# A helical minibinder against an unannotated Rhodococcus kroppenstedtii protein

The starting design is a 63-residue minibinder that lays two of its three helices against an unannotated protein from Rhodococcus kroppenstedtii, of which the sequence used may be a single domain. Nothing here is measured experimentally: structures and effects on binding are all computational predictions.

Target sequence: MVEQSASGTFDLGVTERDGVVIVSVFGEVDLVTSHRLAATAIPAAVDAEAGLIIDATEVTFLSSSGLSVLLQAIGAVPAGARSAIVSTHPSVRRVITVSGLDTTIVTTPDVESALRAVRNPR

Starting binder sequence: DNIKKPFKKIYKILLRLLKELEKELKRAIKKKDDEDIKYWKRMYIELIKFLKKKFKKFKKAKQ

Predicted structure:
Amino acid sequence: MVEQSASGTFDLGVTERDGVVIVSVFGEVDLVTSHRLAATAIPAAVDAEAGLIIDATEVTFLSSSGLSVLLQAIGAVPAGARSAIVSTHPSVRRVITVSGLDTTIVTTPDVESALRAVRNPR
Amino acid sequence: DNIKKPFKKIYKILLRLLKELEKELKRAIKKKDDEDIKYWKRMYIELIKFLKKKFKKFKKAKQ
Repeated sequence: MVEQSASGTFDLGVTERDGVVIVSVFGEVDLVTSHRLAATAIPAAVDAEAGLIIDATEVTFLSSSGLSVLLQAIGAVPAGARSAIVSTHPSVRRVITVSGLDTTIVTTPDVESALRAVRNPR
Repeated sequence: DNIKKPFKKIYKILLRLLKELEKELKRAIKKKDDEDIKYWKRMYIELIKFLKKKFKKFKKAKQ
């Protein structure tokens, strides 16, 4: 299987769905890779007028530097827009919970649930 | 005060995380869950490194 493009275990993608910006993250987010995450996710968040989804389905390790970048990205989302994070990895979800991030944004098991969460609490 | 607000919020979150990671590691050790022990040890070490780096940056930025 050669789905690991870009010669590494870390990868990023940005897509849009129903106006919601989706940043997809793959692999391990550590001190080194978090710089790449910041360079992509923060500008994407600035433009996320309909909402921001961090799709972390394929993230297997989320370091504190990565968490800091995600917090910065969520804070950069335009006023009135919402954010969600997608993860099913037990340890990554635990990091989200113990950090208290889940009291600020919703964590969902899939993108469809995240789309509903960012588009429609009102 | 613009520069201080984002760092202060993230810093508080990271300090809380540090306390919670200690609890998670103790729980993993008690359960003898080797994979969980490896994961939380790595997370703890990385957080300490990040805090040391970020704290130095805050002091320099205050000049």

On helix 1, Ile10, Ile13 and Leu17 cover a largely nonpolar stretch of the target around Leu71, Val98 and Ser99, while Glu24 pairs with target Arg94. On helix 2, Tyr39, Arg42, Met43 and Glu46 gather around target Phe61, with Arg42 also pairing with target Glu28. Trp40 meets target Arg94 and Val95, and Leu47 and Phe50 face a serine-rich patch around target Ser64. Every swap below is made in the binder, on the best design so far, and judged against that design.

## Helix 2 and the serine patch

The first variant combines Leu47→Ser, Phe50→Gln and Lys54→Ser on helix 2, and comes out behind in the prediction. Gln50 hydrogen-bonds to target Ser64 and the Ser65 backbone but gives up the ring's contacts with Leu31 and Ser68. Ser47 only grazes target Ser64, and position 54 stays clear of the interface. The new bonds may not repay the lost nonpolar surface.

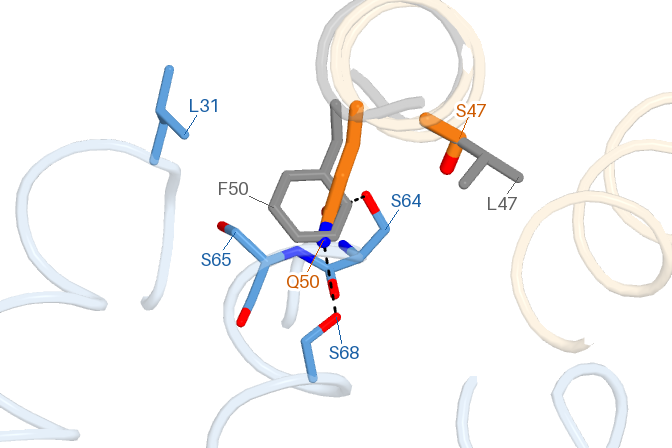
Phe50→Gln and Leu47→Ser beside target Leu31, Ser64, Ser65 and Ser68, with old side chains gray, new ones orange and target residues blue. Only one of the repeated predictions is pictured each time, with dashes for its possible hydrogen bonds; the description keeps to bonds found in a majority of the models.

Arg27→Ala on helix 1, with Met43→Leu and Leu47→Phe on helix 2, also comes out behind, and the complex cannot be modelled reliably. Arg27 has no stable partner, whereas Met43 lies against target Phe61, Ser63 and Val95, and Leu47 against Ser64. Reshaping both central side chains may spoil the fit, but there are no dependable new contacts to check.

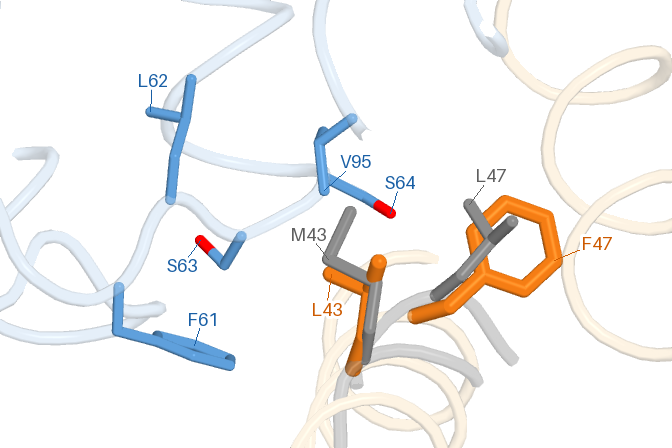
Met43→Leu and Leu47→Phe near target Phe61, Ser63, Ser64 and Val95.

With Leu14→Phe on helix 1 and Tyr39→Phe and Met43→His on helix 2, the design comes out ahead in the prediction. Where Leu14 hardly reaches the target, Phe14 rests against Ser64 and Ser68, plausibly filling spare room. Phe39 keeps target Ser91 and trades Phe61 for Arg94, while His43 holds Phe61 and Val95 but releases Ser63. Binder Glu46 now meets that serine and hydrogen-bonds to the backbone of target Leu31. No swap can be credited alone, and all three are carried forward.

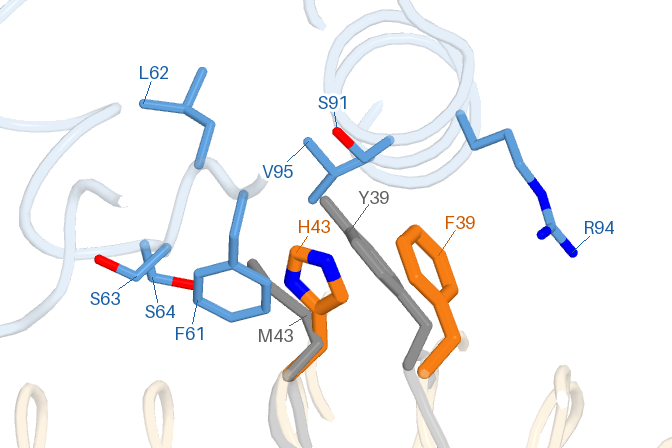
Met43→His and Tyr39→Phe among target Phe61, Ser63, Ser91, Arg94 and Val95.

Pairing Phe50→His with Lys57→Glu on helix 3 puts the next variant behind. His50 hydrogen-bonds to target Ser64 and keeps Ser65 but loses Ser68, and binder Phe14 slips off Ser64. Position 57 makes no lasting contact in either form, so the cost could lie in the local rearrangement or in the charge reversal.

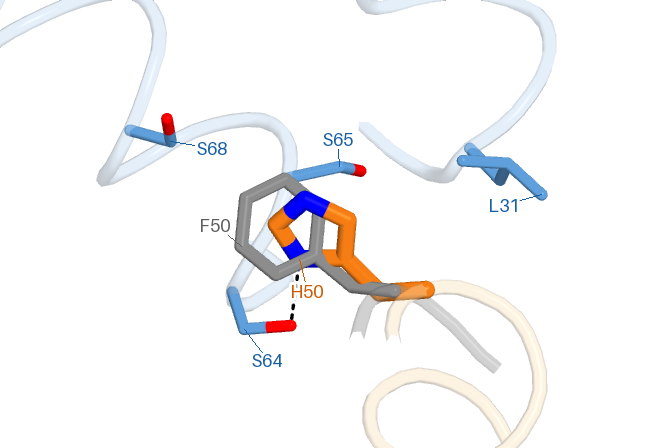
Phe50→His beside target Leu31, Ser64, Ser65 and Ser68.

Leu47→Thr together with Phe50→His likewise falls behind in the prediction. Both new side chains hydrogen-bond to target Ser64, but Glu46 and Lys53 lose their hold on target Leu31. Threonine is smaller than leucine and less suited to a helix, which may outweigh its added bond.

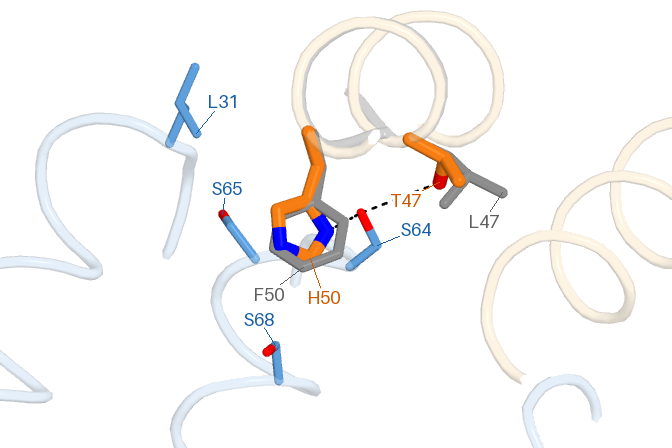
Phe50→His and Leu47→Thr near target Leu31, Ser64, Ser65 and Ser68.

The variant carrying Glu46→Leu and Phe50→His comes out far behind. Leu46 keeps target Phe61 but loses Ser63, and its side chain cannot hydrogen-bond to the Leu31 backbone. His50 touches target Ser64 and Ser65 without bonding, and Leu47 leaves Ser64. Glutamate's polar contacts therefore seem worth its awkward closeness to the negative charge of target Asp30.

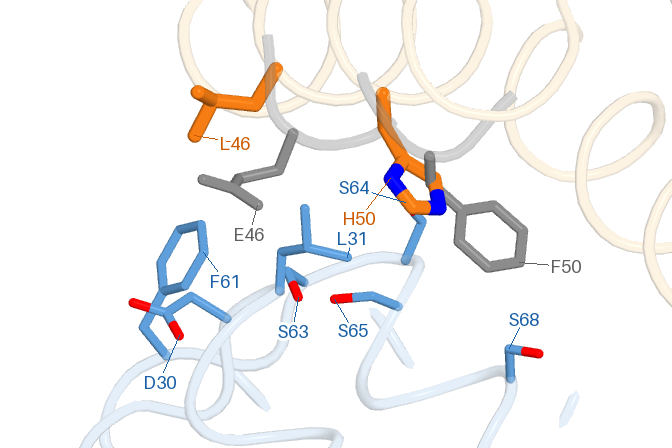
Glu46→Leu and Phe50→His with target Asp30, Leu31, Phe61, Ser63, Ser64 and Ser65.

## The edges of the interface

Glu24→Tyr on helix 1 and Lys49→Tyr on helix 2 leave the prediction about level. The rings settle against target Val98 and Leu31, respectively, which the old side chains only brush, while Lys53 loses Leu31. Extra contact at these edges apparently adds little, and neither swap is kept.

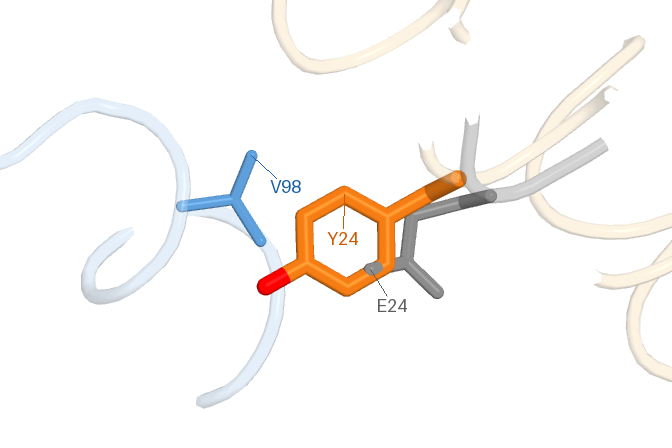
Glu24→Tyr next to target Val98.

Pro6→Phe, near the start of helix 1, combined with Phe50→His, comes out ahead. Proline has no steady partner, whereas Phe6 extends the interface to target Leu71 and Gln72. His50 gives up target Ser68 but hydrogen-bonds to Ser64 and the Ser65 backbone. Since the earlier His50 variants fall behind, Phe6 is a likely contributor, although it is not tested alone. Both swaps join the best design so far.

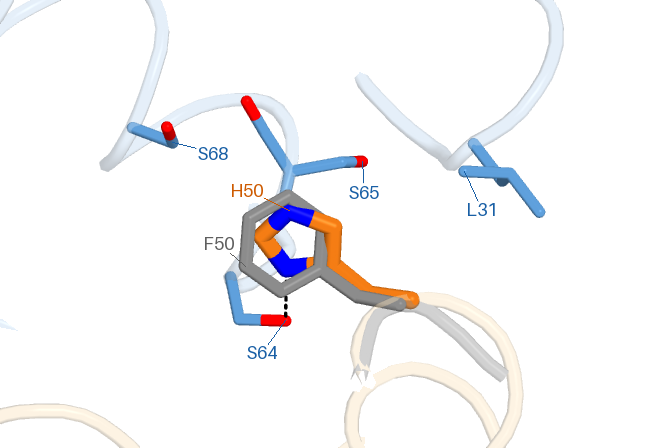
Phe50→His facing target Leu31, Ser64, Ser65 and Ser68.

## Around target Leu31, Phe61 and Ser64

When Glu46→Leu is accompanied by Lys59→Ala on helix 3, the prediction puts the variant far behind. Position 59 is away from the target before and after. Leu46 again retains only target Phe61, losing Ser63 and the Leu31 backbone bond, which strengthens the inference that this site needs a hydrogen-bond acceptor.

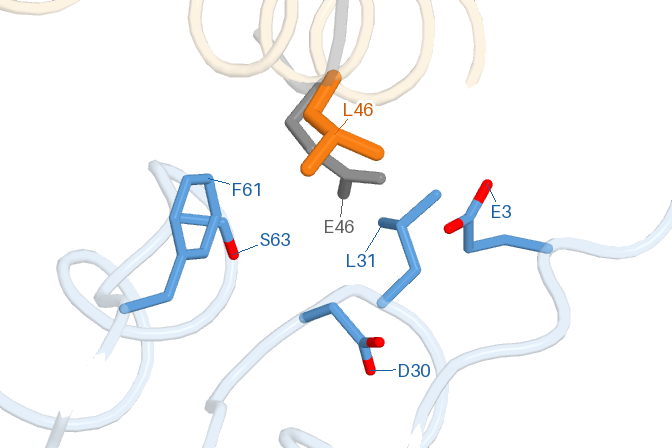
Glu46→Leu near target Asp30, Leu31, Phe61 and Ser63.

Phe14→Asn on helix 1 and His50→Ser on helix 2 also come out far behind. Phe14 spans target Ser64, Leu67 and Ser68, but asparagine merely skims Ser64. Ser50 makes only glancing contacts and neither of histidine's hydrogen bonds. Polarity alone seems insufficient at the serine patch when side chains are too short to reach it.

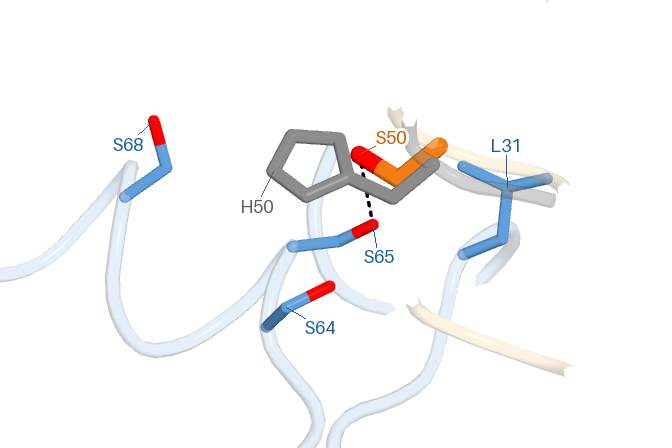
His50→Ser opposite target Leu31, Ser64, Ser65 and Ser68.

Two helix 2 swaps, Trp40→Val and Lys49→Phe, leave the design far behind in the prediction. Tryptophan covers target Arg94 and Val98, while valine scarcely reaches Arg94. Phe49 loses even lysine's faint contact with target Leu31. Glu24 gains a salt bridge to target Arg94, but this apparently cannot make up for the missing indole ring, the exposed phenylalanine, or both.

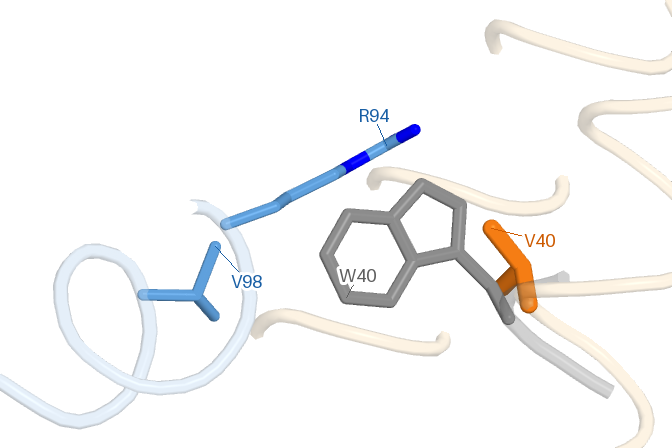
Trp40→Val beside target Arg94 and Val98.

Arg42→Asn with Leu47→Ile comes out far behind, with no trustworthy placement on the target. Arg42 forms a salt bridge with target Glu28 and leans on Phe61, a combination that short, neutral asparagine is unlikely to reproduce. Isoleucine branches close to the backbone and may also fit less well than Leu47 against target Ser64. Either could be responsible.

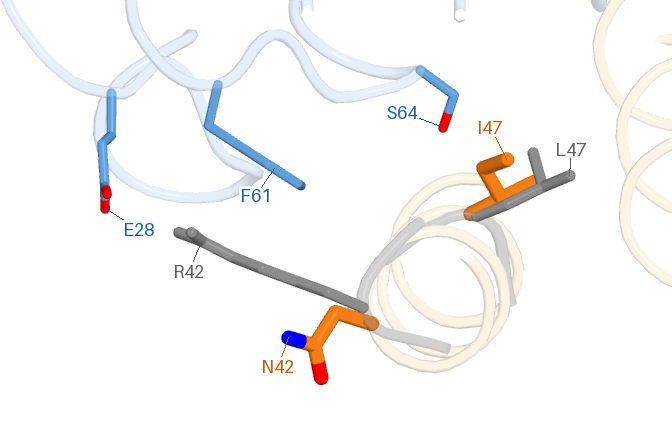
Arg42→Asn and Leu47→Ile, laid onto the earlier design's pose, with target Glu28, Phe61 and Ser64.

## Helix 1 and the position facing target Asp30

A variant with Phe6→Tyr and Lys49→Phe lands far behind in the prediction. Tyr6 keeps target Gln72 and hydrogen-bonds to the Ser68 backbone but leaves Leu71, and contacts with target Leu101, Val98 and Arg94 lapse elsewhere. The hydroxyl may pull the ring off its nonpolar partner. However, Phe49 again finds no partner and appears in two large setbacks, so tyrosine cannot be blamed alone.

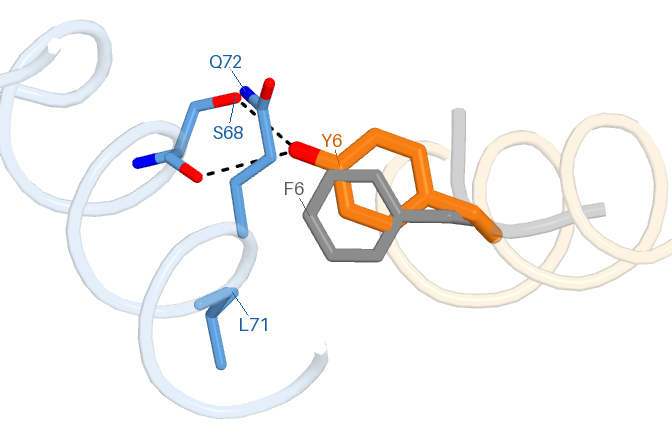
Phe6→Tyr near target Ser68, Leu71 and Gln72.

Phe7→Ile on helix 1, with the helix 2 charge reversals Glu46→Arg and Lys53→Glu, comes out far behind, and its binding position is uncertain. Beforehand, Phe7 lightly touches target Ser68 and Gln72, Lys53 rests on Leu31, and Glu46 bonds to the Leu31 backbone. Arginine might seem to suit nearby target Asp30, but its side chain cannot accept that hydrogen bond, which offers one possible explanation.

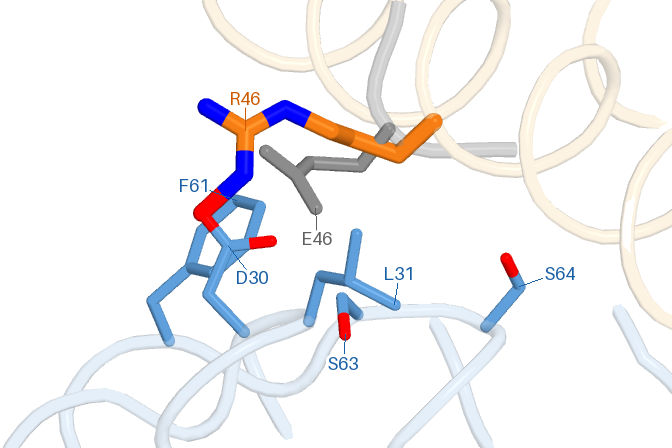
Glu46→Arg with target Asp30, Leu31, Phe61, Ser63 and Ser64.

The helix 1 pair Asn2→Pro and Leu17→Phe comes out ahead in the prediction. Phe17 keeps leucine's contacts with target Val98 and Ser99 and also reaches Ser64 and Val95, apparently filling the space between two target helices. Binder Phe7 settles against target Gln72, and Glu46 draws close to Asp30. Position 2 stays off the target, so the ring is the more direct explanation, though proline could influence the start of the helix. Both are retained.

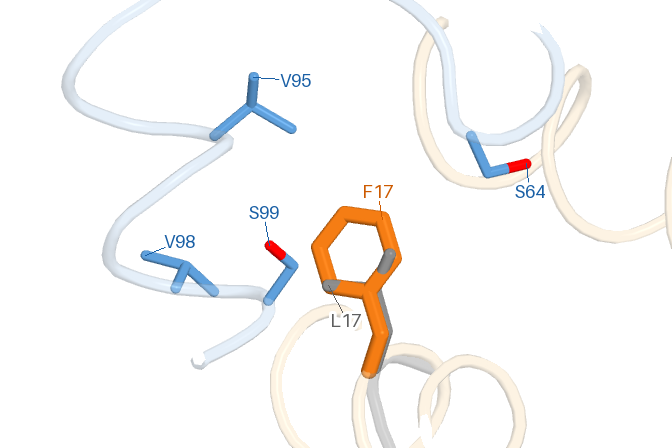
Leu17→Phe among target Ser64, Val95, Val98 and Ser99.

Glu24→Asp with Glu46→Arg falls far behind and yields no reliable model of the complex. Shortening residue 24 could cost its contact with target Val98. More suggestively, this is another large setback involving Arg46, consistent with glutamate's fit against target Leu31, Phe61 and Ser63 mattering more than its repulsion from Asp30.

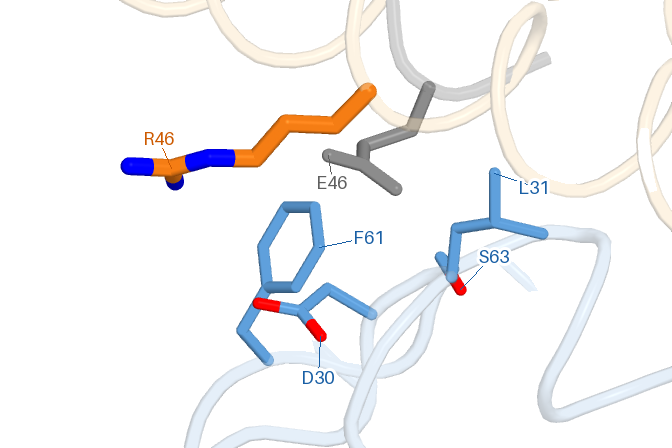
Glu46→Arg, laid onto the earlier design's pose, near target Asp30, Leu31, Phe61 and Ser63.

Lys12→Arg and Glu20→Arg on helix 1, with Ala61→Leu on the binder's helix 3, come out roughly even. Arg20 lies against target Val98 and hydrogen-bonds to its backbone, where glutamate makes only slight contact. Binder positions 12 and 61 remain off the interface, and Phe6 loses target Leu71. Gain and loss may cancel, and the swaps are not kept.

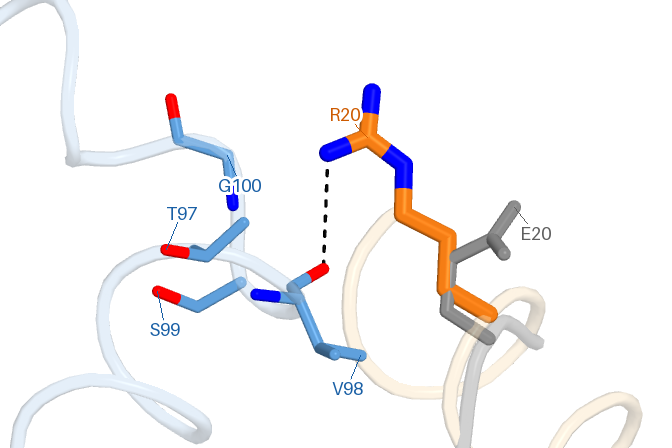
Glu20→Arg beside target Thr97, Val98, Ser99 and Gly100.

Lys31→Asp on the binder's helix 1, together with Glu46→Leu, comes out behind in the prediction. Binder residue 31 has no stable target contact either way. Leu46 removes the like-charge approach to target Asp30 but again sacrifices Ser63 and the Leu31 backbone bond, while Phe17 loses Ser64. Relieving the repulsion does not appear to repay those losses.

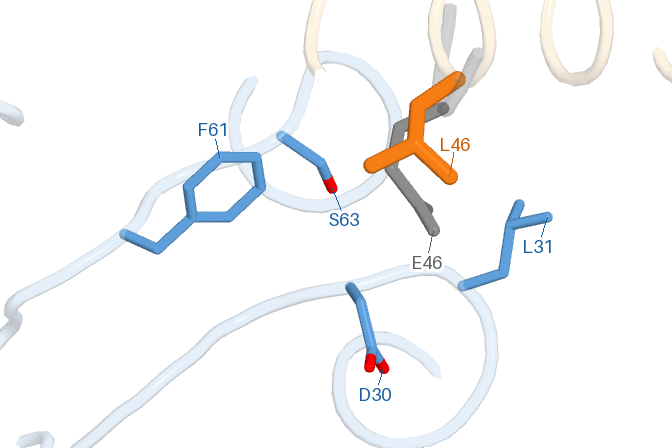
Glu46→Leu with target Asp30, Leu31, Phe61 and Ser63.

## What the target wants from a binder

The best design overall carries Asn2→Pro, Pro6→Phe, Leu14→Phe, Leu17→Phe, Tyr39→Phe, Met43→His and Phe50→His. It comes out far ahead of the start in the prediction, with a confidently modelled interface.

Final binder sequence: DPIKKFFKKIYKIFLRFLKELEKELKRAIKKKDDEDIKFWKRHYIELIKHLKKKFKKFKKAKQ

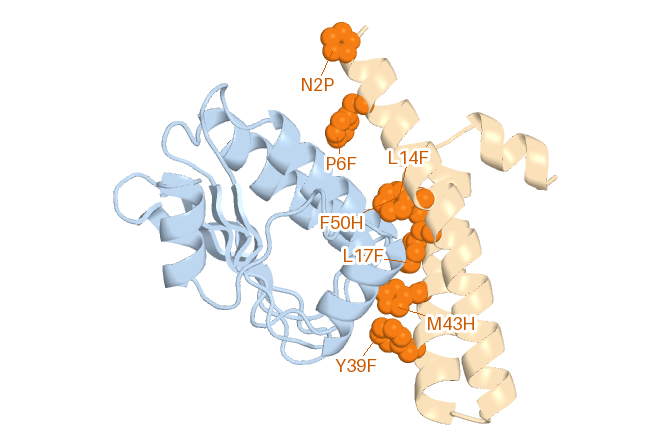
The final complex, with the target pale blue, the binder pale orange and side chains that differ from the start as orange spheres.

On helix 1, the predictions favor large nonpolar rings: Phe6 against target Leu71 and Gln72, Phe14 over Ser64, Leu67 and Ser68, and Phe17 reaching from Ser64 to Val95, Val98 and Ser99. On helix 2, they favor Phe39 at target Ser91, Trp40 across Arg94 and Val98, His43 against Phe61 and Val95, and leucine at position 47 beside Ser64.

The favored polar contacts are specific. Glu46 accepts a hydrogen bond from the target's Leu31 backbone, Arg42 pairs with target Glu28, and Asp36 pairs with target Arg94. His50 reaches target Ser64 and Ser65, although it comes out ahead only alongside Phe6.

Since every variant combines swaps, the firmest lessons are the repeated ones. The predictions argue against replacing Glu46 with leucine or arginine, substituting Leu47, or placing phenylalanine at position 49, and more tentatively against shrinking residues 14, 40, 42 or 50. Added edge contacts from positions 20 and 24 bring no clear predicted benefit. What the predictions favor is filling the central surface while preserving the polar contacts around it.